Engineer: The target is the DUF1876 domain-containing protein.

Target sequence: MTTLVGWHVELEFSEVGDRTSAVGLLRLGDGTELKGHGYAMRHPLDPEQLRVGEEIAGSRVLMDLASQLLQKAHIEIDEAAGHRSRPLTR

Starting minibinder sequence: ARVTRRFEAPGFVVIVRGVGTRSPDGRRRRIVIDFLGERHDPPDADPDEMRAQFAQFLMAAIRSVFLELIRLIRQ

The predicted pose of the binder on its target:
């Protein structure tokens, strides 16, 4: 069976004090929206931290979204497998 | 900056397209990633397991495009 899947992801980054903040929105093909957050702390005296802060924060957003997707799949599995009894087909 | 990449694994094919921009003041950055993919489930596959594997595959592909974009924009 072939299933077509289309997702949309937006990531936005901002610097707030010593923190690089990232927010991500994932929209699935069925209209489900998931939101992820990620942060990376900057050391004020470390220029290398400025250069990689967005990579770290963004990667953390994507890891957060991936975790939510896996959890969503587990919830759907439990419901489909009749984790909670339902009236049988009549 | 724009990146388009194709990722393949047994039963999965995805085209990922990403666009990265920086605000005029240079303090904010936005990345938008869209993809379209196909998941081919074998006749005896557990559909829930296939969905989980596909999600992991997609997130890895998206992360790859994200890293490429963020490094290009930094240059």
């Amino acid at each position: 069976m072939t299933t077509l899947v289309g997702w949309h992801v937006e990531l936005e980054f901002s610097e707030v004090g010593d923190r690089t903040s990232a927010v991500g929105l994932l929209r699935l093909g069925d209209g489900t929206e998931l939101k992820g957050h990620g942060y990376a702390m900057r050391h004020p005296l470390d220029p290398e931290q400025l250069r990689v802060g967005e990579e770290i924060a963004g990667s953390r957003v994507l890891m957060d979204l991936a975790s939510q997707l896996l959890q969503k799949a587990h919830i759907e599995i439990d419901e489909a497998a009749g984790h909670r009894s339902r009236p049988l087909t009549r | 900056a724009r990146v388009t990449r194709r990722f393949e694994a047994p039963g999965f094919v995805v085209i990922v397209r990403g666009v990265g921009t920086r605000s005029p003041d240079g303090r904010r950055r936005r990345i938008v990633i869209d993809f379209l993919g196909e998941r081919h489930d074998p006749p005896d596959a557990d559909p829930d397991e296939m969905r989980a594997q596909f999600a992991q595959f997609l997130m890895a592909a998206i992360r790859s495009v994200f890293l490429e974009l963020i490094r290009l924009i930094r240059q």

Analyst: All the structures and shifts in binding discussed here are computed, and none has been checked by measurement.

Engineer: The first change is I31K, in the binder's third strand. Ile31 pairs its backbone with target Leu11 and rests against target Phe13. What happens with lysine?

Analyst: It is predicted to diminish binding, so the starting design remains the current lead. No reliable bound arrangement emerges, possibly because a charge is costly to bury beside those nonpolar residues.

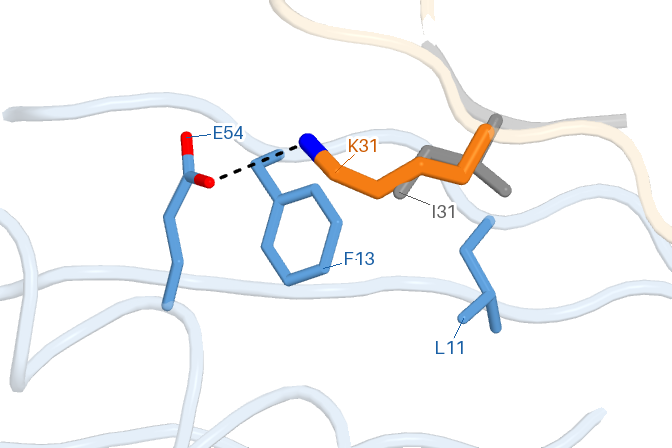
I31K beside target Leu11, Phe13 and Glu54, with the old side chain gray, the new one orange and target residues blue. The close-ups each come from a single predicted structure, whose polar contacts are dashed; the text goes by what most predictions agree on, which may be fewer bonds.

Engineer: Farther along that strand, Gly37 makes a backbone hydrogen bond with target Val5. What about G37L?

Analyst: That is computed to be unfavorable, and glycine stays. Again the binder cannot be placed with confidence. A plausible reason is that the paired strands leave too little room for leucine here.

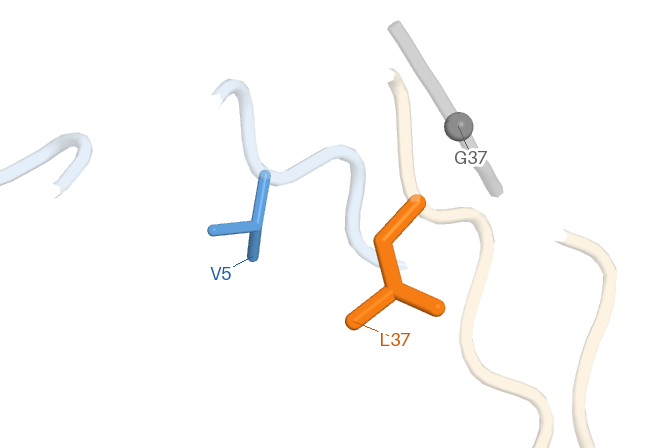
G37L next to target Val5.

Engineer: Binder Arg29 pairs with the backbone of target Phe13 and forms a salt bridge with target Glu54. How does R29Y fare?

Analyst: Predicted binding is about the same, so the current lead stands. Tyrosine keeps the pairing and lies against both residues, while binder Arg27 gains a backbone bond to target Glu15. The gains may offset the lost salt bridge.

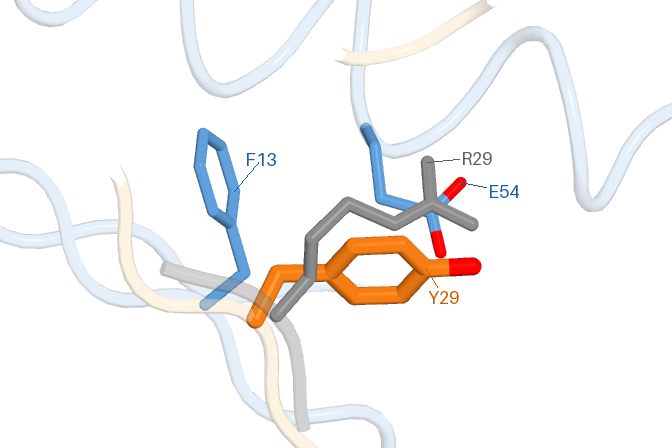
R29Y with target Phe13 and Glu54.

Engineer: In the binder's helix, Ile70 leans on target Glu54 and Glu55. What does I70H do?

Analyst: It is computed to be roughly neutral and is not kept. Histidine hydrogen-bonds to Glu54, but binder Arg74 loses its bonds to target Arg51 and Glu55, which suggests an even trade of polar contacts.

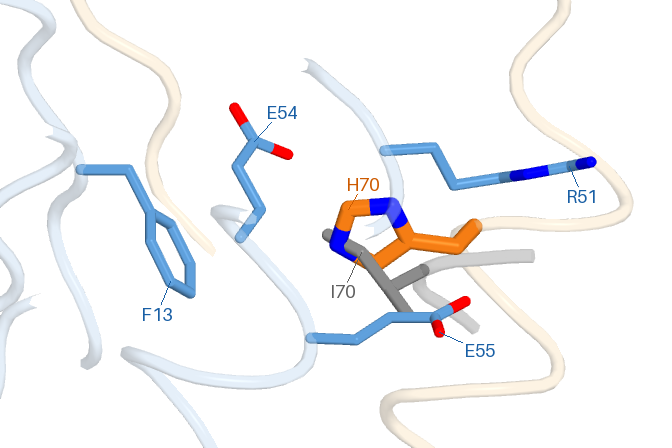
I70H among target Phe13, Arg51, Glu54 and Glu55.

Engineer: Back to binder Ile31 and its contact with target Phe13. How does I31Q compare with the current lead?

Analyst: Glutamine is predicted to diminish binding, so isoleucine remains. The backbone bond to target Leu11 survives, but the Phe13 contact goes. Since both a charged and a neutral polar replacement do worse, this position probably needs a hydrophobic side chain.

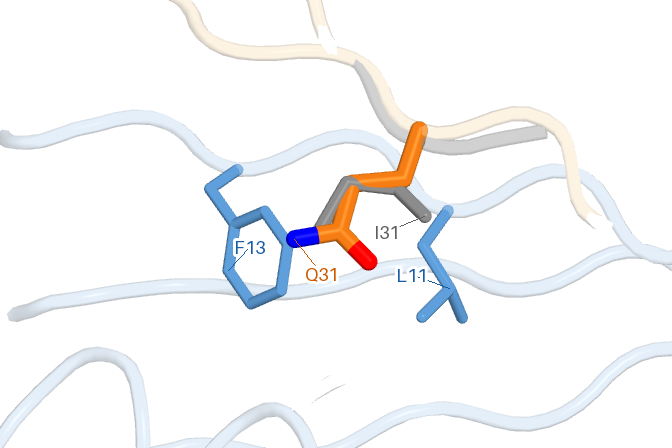
I31Q beside target Leu11 and Phe13.

Engineer: Phe66, in the binder's helix, reaches target Leu11, Phe13, Glu55, Gly58 and Leu62. What follows from F66S?

Analyst: Modelled binding hardly moves, and the current lead is retained. Serine only grazes Leu11 and Leu62. Binder Ile70 now meets Phe13, and binder Arg28 bridges to target Glu12, but the contacts do not fully explain why losing the ring is tolerated.

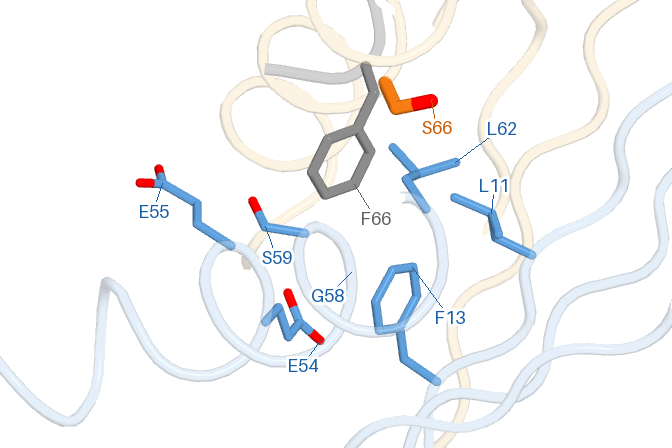
F66S with target Leu11, Phe13, Glu55, Gly58 and Leu62.

Engineer: On the binder's third strand, Phe35 both pairs with and presses against target Trp7. What if F35Y adds a hydroxyl?

Analyst: The prediction is essentially unchanged, so tyrosine is not adopted. It still touches Trp7, but its backbone bond moves to target Gly6, and binder Gly37 unpairs from target Val5. New contacts, including binder Met59 against Trp7, may compensate.

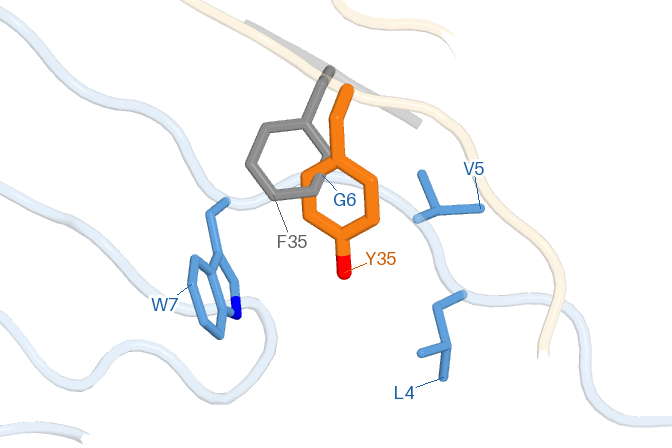
F35Y alongside target Leu4, Val5, Gly6 and Trp7.

Engineer: Leu67 in the binder's helix sits against target Glu55. How does L67K turn out?

Analyst: It has no clear effect on predicted binding and is set aside. Lysine only brushes target Glu55 and Ser59. A nearby opposite charge does not guarantee a salt bridge, perhaps because a flexible lysine can turn toward water instead.

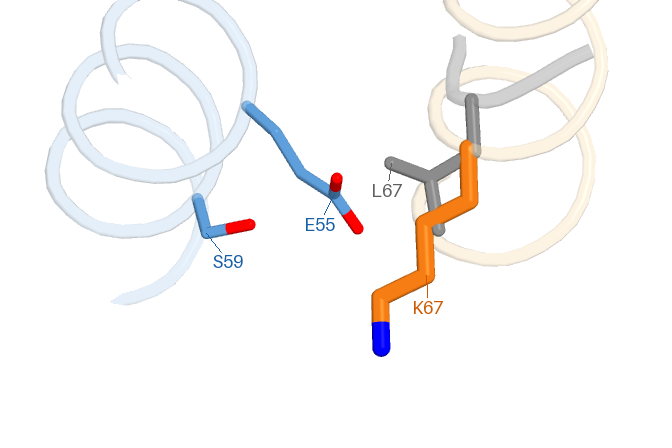
L67K near target Glu55 and Ser59.

Engineer: And L67R, replacing the same leucine against target Glu55?

Analyst: This variant is also computed to be neutral, so leucine stays. Arginine does form a salt bridge with Glu55, but binder Arg71 loses its own. The glutamate appears simply to swap partners.

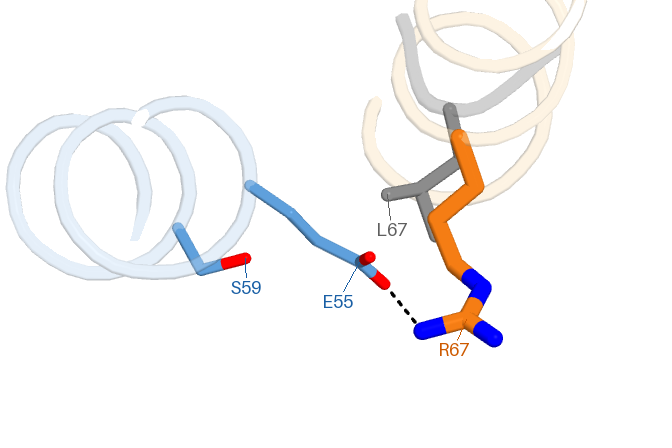
L67R near target Glu55 and Ser59.

Engineer: R29A shortens the binder's strand residue that bridges to target Glu54 and pairs with target Phe13. What is the result?

Analyst: It is predicted to boost binding, and this variant becomes the current lead. Alanine keeps the backbone bond and nestles against Phe13. Binder Arg22 takes over the Glu54 salt bridge, while binder Arg27 and Arg28 engage target Glu15 and Ser14. Tyrosine also reaches Phe13 without a predicted gain, so the advantage may lie in making room for Arg22.

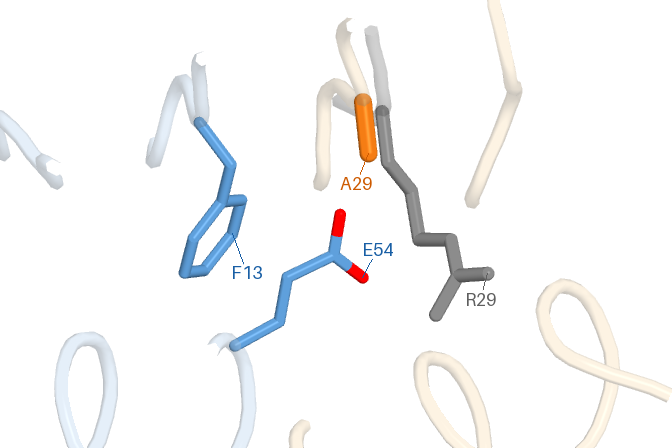
R29A with target Phe13 and Glu54.

Engineer: With Ala29 in place, R63E reverses a charge in the binder's helix, where Arg63 lies along target Leu62. Does it matter?

Analyst: Computed binding stays level, and the change is dropped. Glutamate still touches Leu62 and adds a hydrogen bond to target Ser59. The Leu62 contact probably uses the carbon stem that both side chains have.

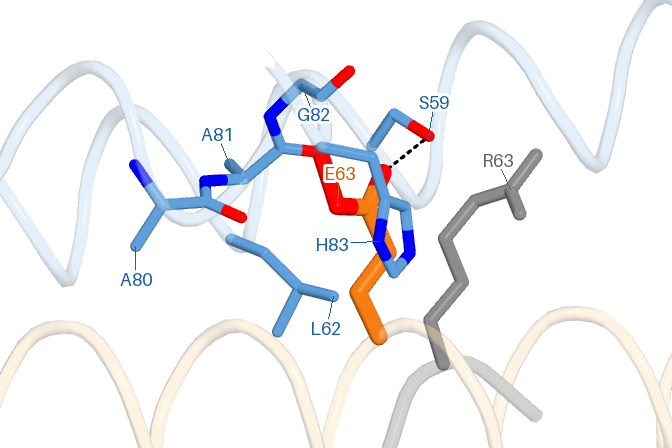
R63E with target residues including Ser59 and Leu62.

Engineer: What about F35V, at the binder's strand position that pairs with and rests on target Trp7?

Analyst: Valine is predicted to boost binding greatly, and it joins Ala29 in the current lead. It preserves both interactions with Trp7, and binder Ile62 now reaches that ring too. Its beta-branched shape suits a strand, and its smaller size may let the binder's helix settle against the tryptophan more readily than phenylalanine or tyrosine allows.

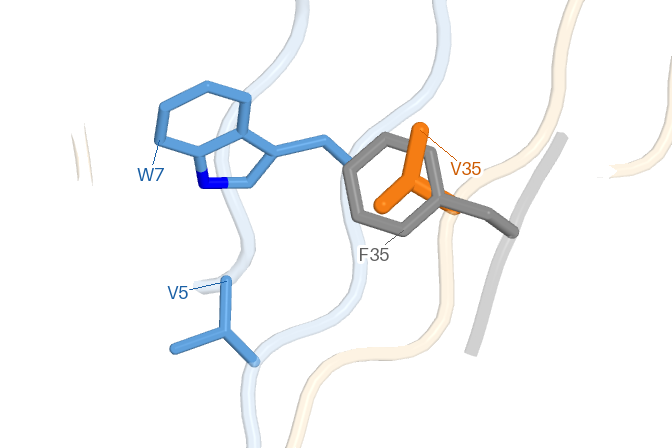
F35V beside target Val5 and Trp7.

Engineer: Binder Phe66 still spans target Leu11, Phe13, Glu55, Gly58 and Leu62. How does F66V do?

Analyst: It ranks alongside the current lead in predicted binding and is not taken forward. Valine holds on to Leu11 and Leu62, and binder Ile33 gains contact with target Val9. With serine tolerated too, the large ring seems less important than its reach suggests.

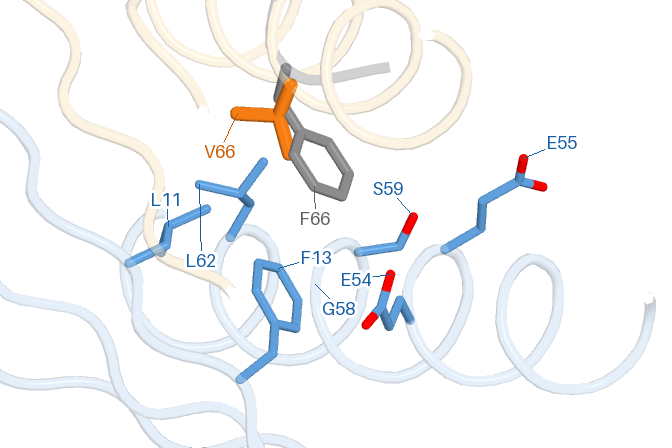
F66V with target Leu11, Phe13, Glu55, Gly58 and Leu62.

Engineer: Near the binder's C-terminus, loop residue Arg74 touches target Arg51 and bridges to target Glu55. What comes of R74S?

Analyst: Little difference is predicted, and arginine is retained. Serine still meets Arg51 but gives up the salt bridge. That bridge may be worth little because water competes for charges at a flexible chain end.

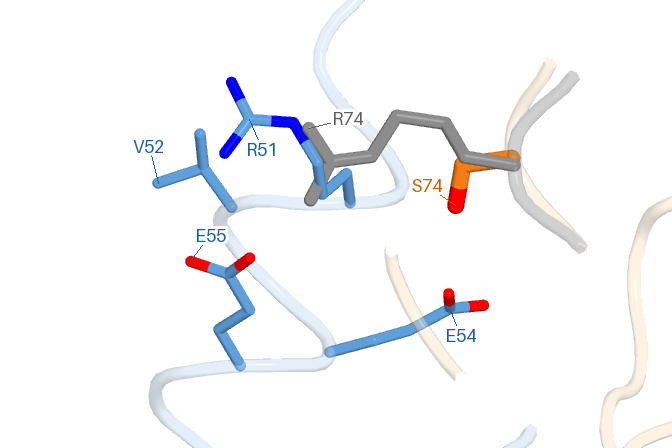
R74S near target Arg51, Val52, Glu54 and Glu55.

Engineer: His40, late in the binder's third strand, hydrogen-bonds to target Thr2. And H40D?

Analyst: That is computed to be neither favorable nor unfavorable, leaving the current lead in place. Aspartate makes only glancing contact with target Met1 and Thr2, so the histidine's hydrogen bond probably contributes little.

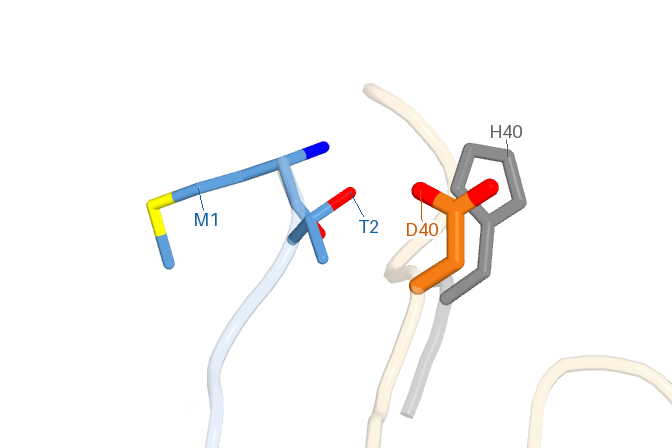
H40D next to target Met1 and Thr2.

Engineer: Binder Val35 meets target Trp7 through both backbone and side chain. What does V35W do?

Analyst: It is computed to be strongly unfavorable, so valine stays. Tryptophan touches target Leu4, Gly6 and Trp7, but the pairing slips by one residue: binder positions 35, 37 and 39 now bond to target Gly6, Leu4 and Thr2. Tyrosine shows a partial slip with no predicted cost against phenylalanine, so slippage may not be the whole explanation. All three aromatics probably fit less well than compact valine.

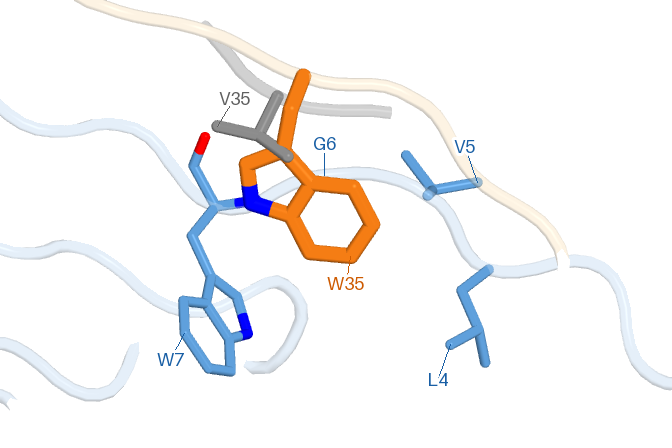
V35W alongside target Leu4, Val5, Gly6 and Trp7.

Engineer: In the same binder strand, Arg39 pairs with target Thr3 and lies across it. How does R39I fare?

Analyst: The change is predicted to diminish binding and is not kept. Isoleucine maintains the backbone bond but leans toward target Val5, while binder Val35 loses its packing against target Trp7. Disturbing that site may cost more than the new contact returns.

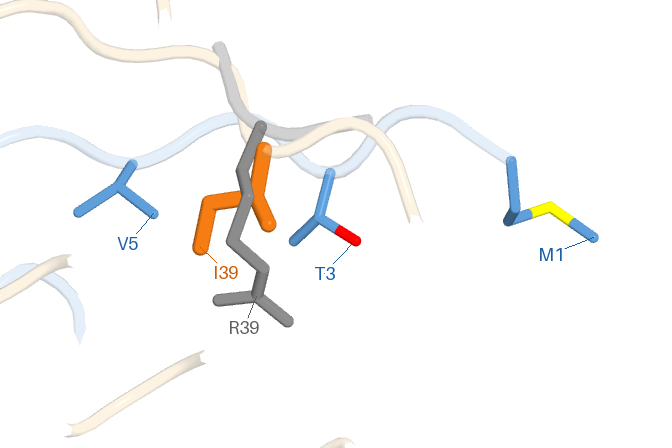
R39I with target Met1, Thr3 and Val5.

Engineer: Ala52, in the binder's helix, has no consistent contact with the target. What happens with A52I?

Analyst: Isoleucine is computed to be favorable and enters the current lead. It reaches Leu70, His74 and Ile77 on the target's helix, while binder Arg51 and Ala55 gain contact with target Ala73 and Leu69. The larger side chain likely covers a mostly nonpolar patch beyond alanine's reach, apparently outweighing the closer approach of binder Arg51 to the like charge of target Lys72.

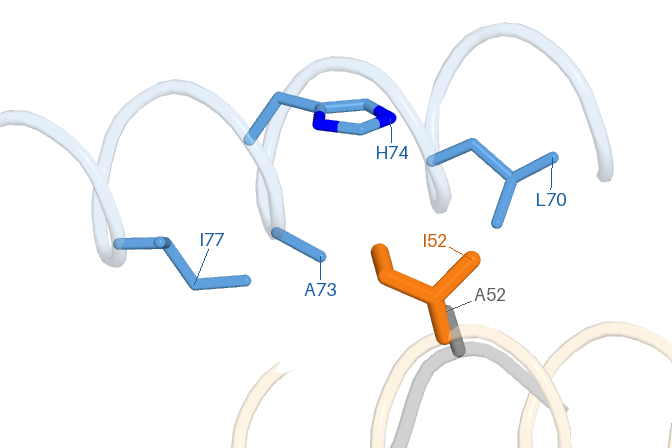
A52I facing target Leu70, Ala73, His74 and Ile77.

Engineer: Nearby in the binder's helix, Phe54 rests on target Val5. What about F54D?

Analyst: Aspartate is predicted to diminish binding, so phenylalanine remains. The new residue finds no lasting partner on the target, and binder Ile52 loses target Leu70. Binder Phe12 now touches Val5, but that seemingly cannot make up for replacing a hydrophobic ring with a charge.

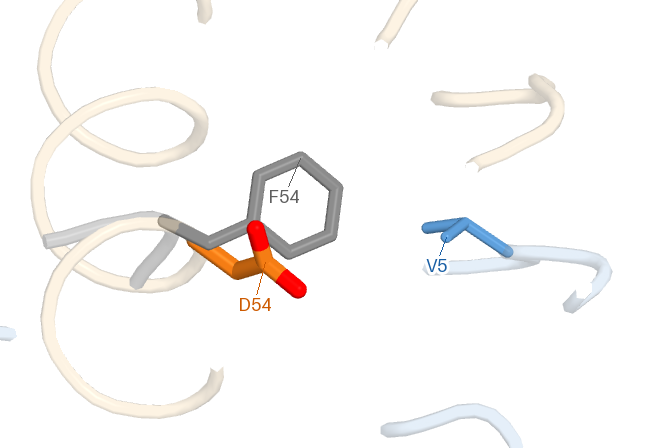
F54D near target Val5.

Engineer: Which design is best overall?

Analyst: The variant carrying R29A, F35V and A52I, which together are predicted to boost binding greatly over the start. Its interface is modelled with confidence.

Final sequence: ARVTRRFEAPGFVVIVRGVGTRSPDGRRARIVIDVLGERHDPPDADPDEMRIQFAQFLMAAIRSVFLELIRLIRQ

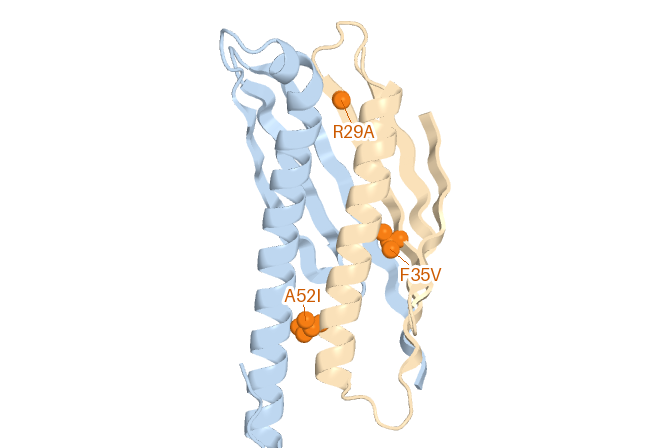
The whole final complex, with the target pale blue, the binder pale orange and the side chains that differ from the start as orange spheres.

Engineer: What does this target want from a binder?

Analyst: The predictions favor a binder strand that pairs with the target's backbone from Met1 to Phe13, backed by a helix covering the neighboring nonpolar surface. Along that strand they prefer small alanine at 29, hydrophobic isoleucine at 31, compact valine at 35 against target Trp7, glycine at 37, and arginine over isoleucine at 39. On the binder's helix they favor hydrophobic side chains at 52, facing target Leu70 and Ile77, and at 54, facing target Val5. Binder Leu58, Met59 and Ile62 also surround Trp7, though no variant tests them.

The things to avoid are polar or charged residues at binder position 31, aspartate at 54, and bulk at 35 or 37. The changes at binder positions 40, 63, 66, 67, 70 and 74 leave predicted binding about level, even when they add a hydrogen bond or salt bridge. What the predictions favor most is intact strand pairing, with nonpolar side chains sized to the space available.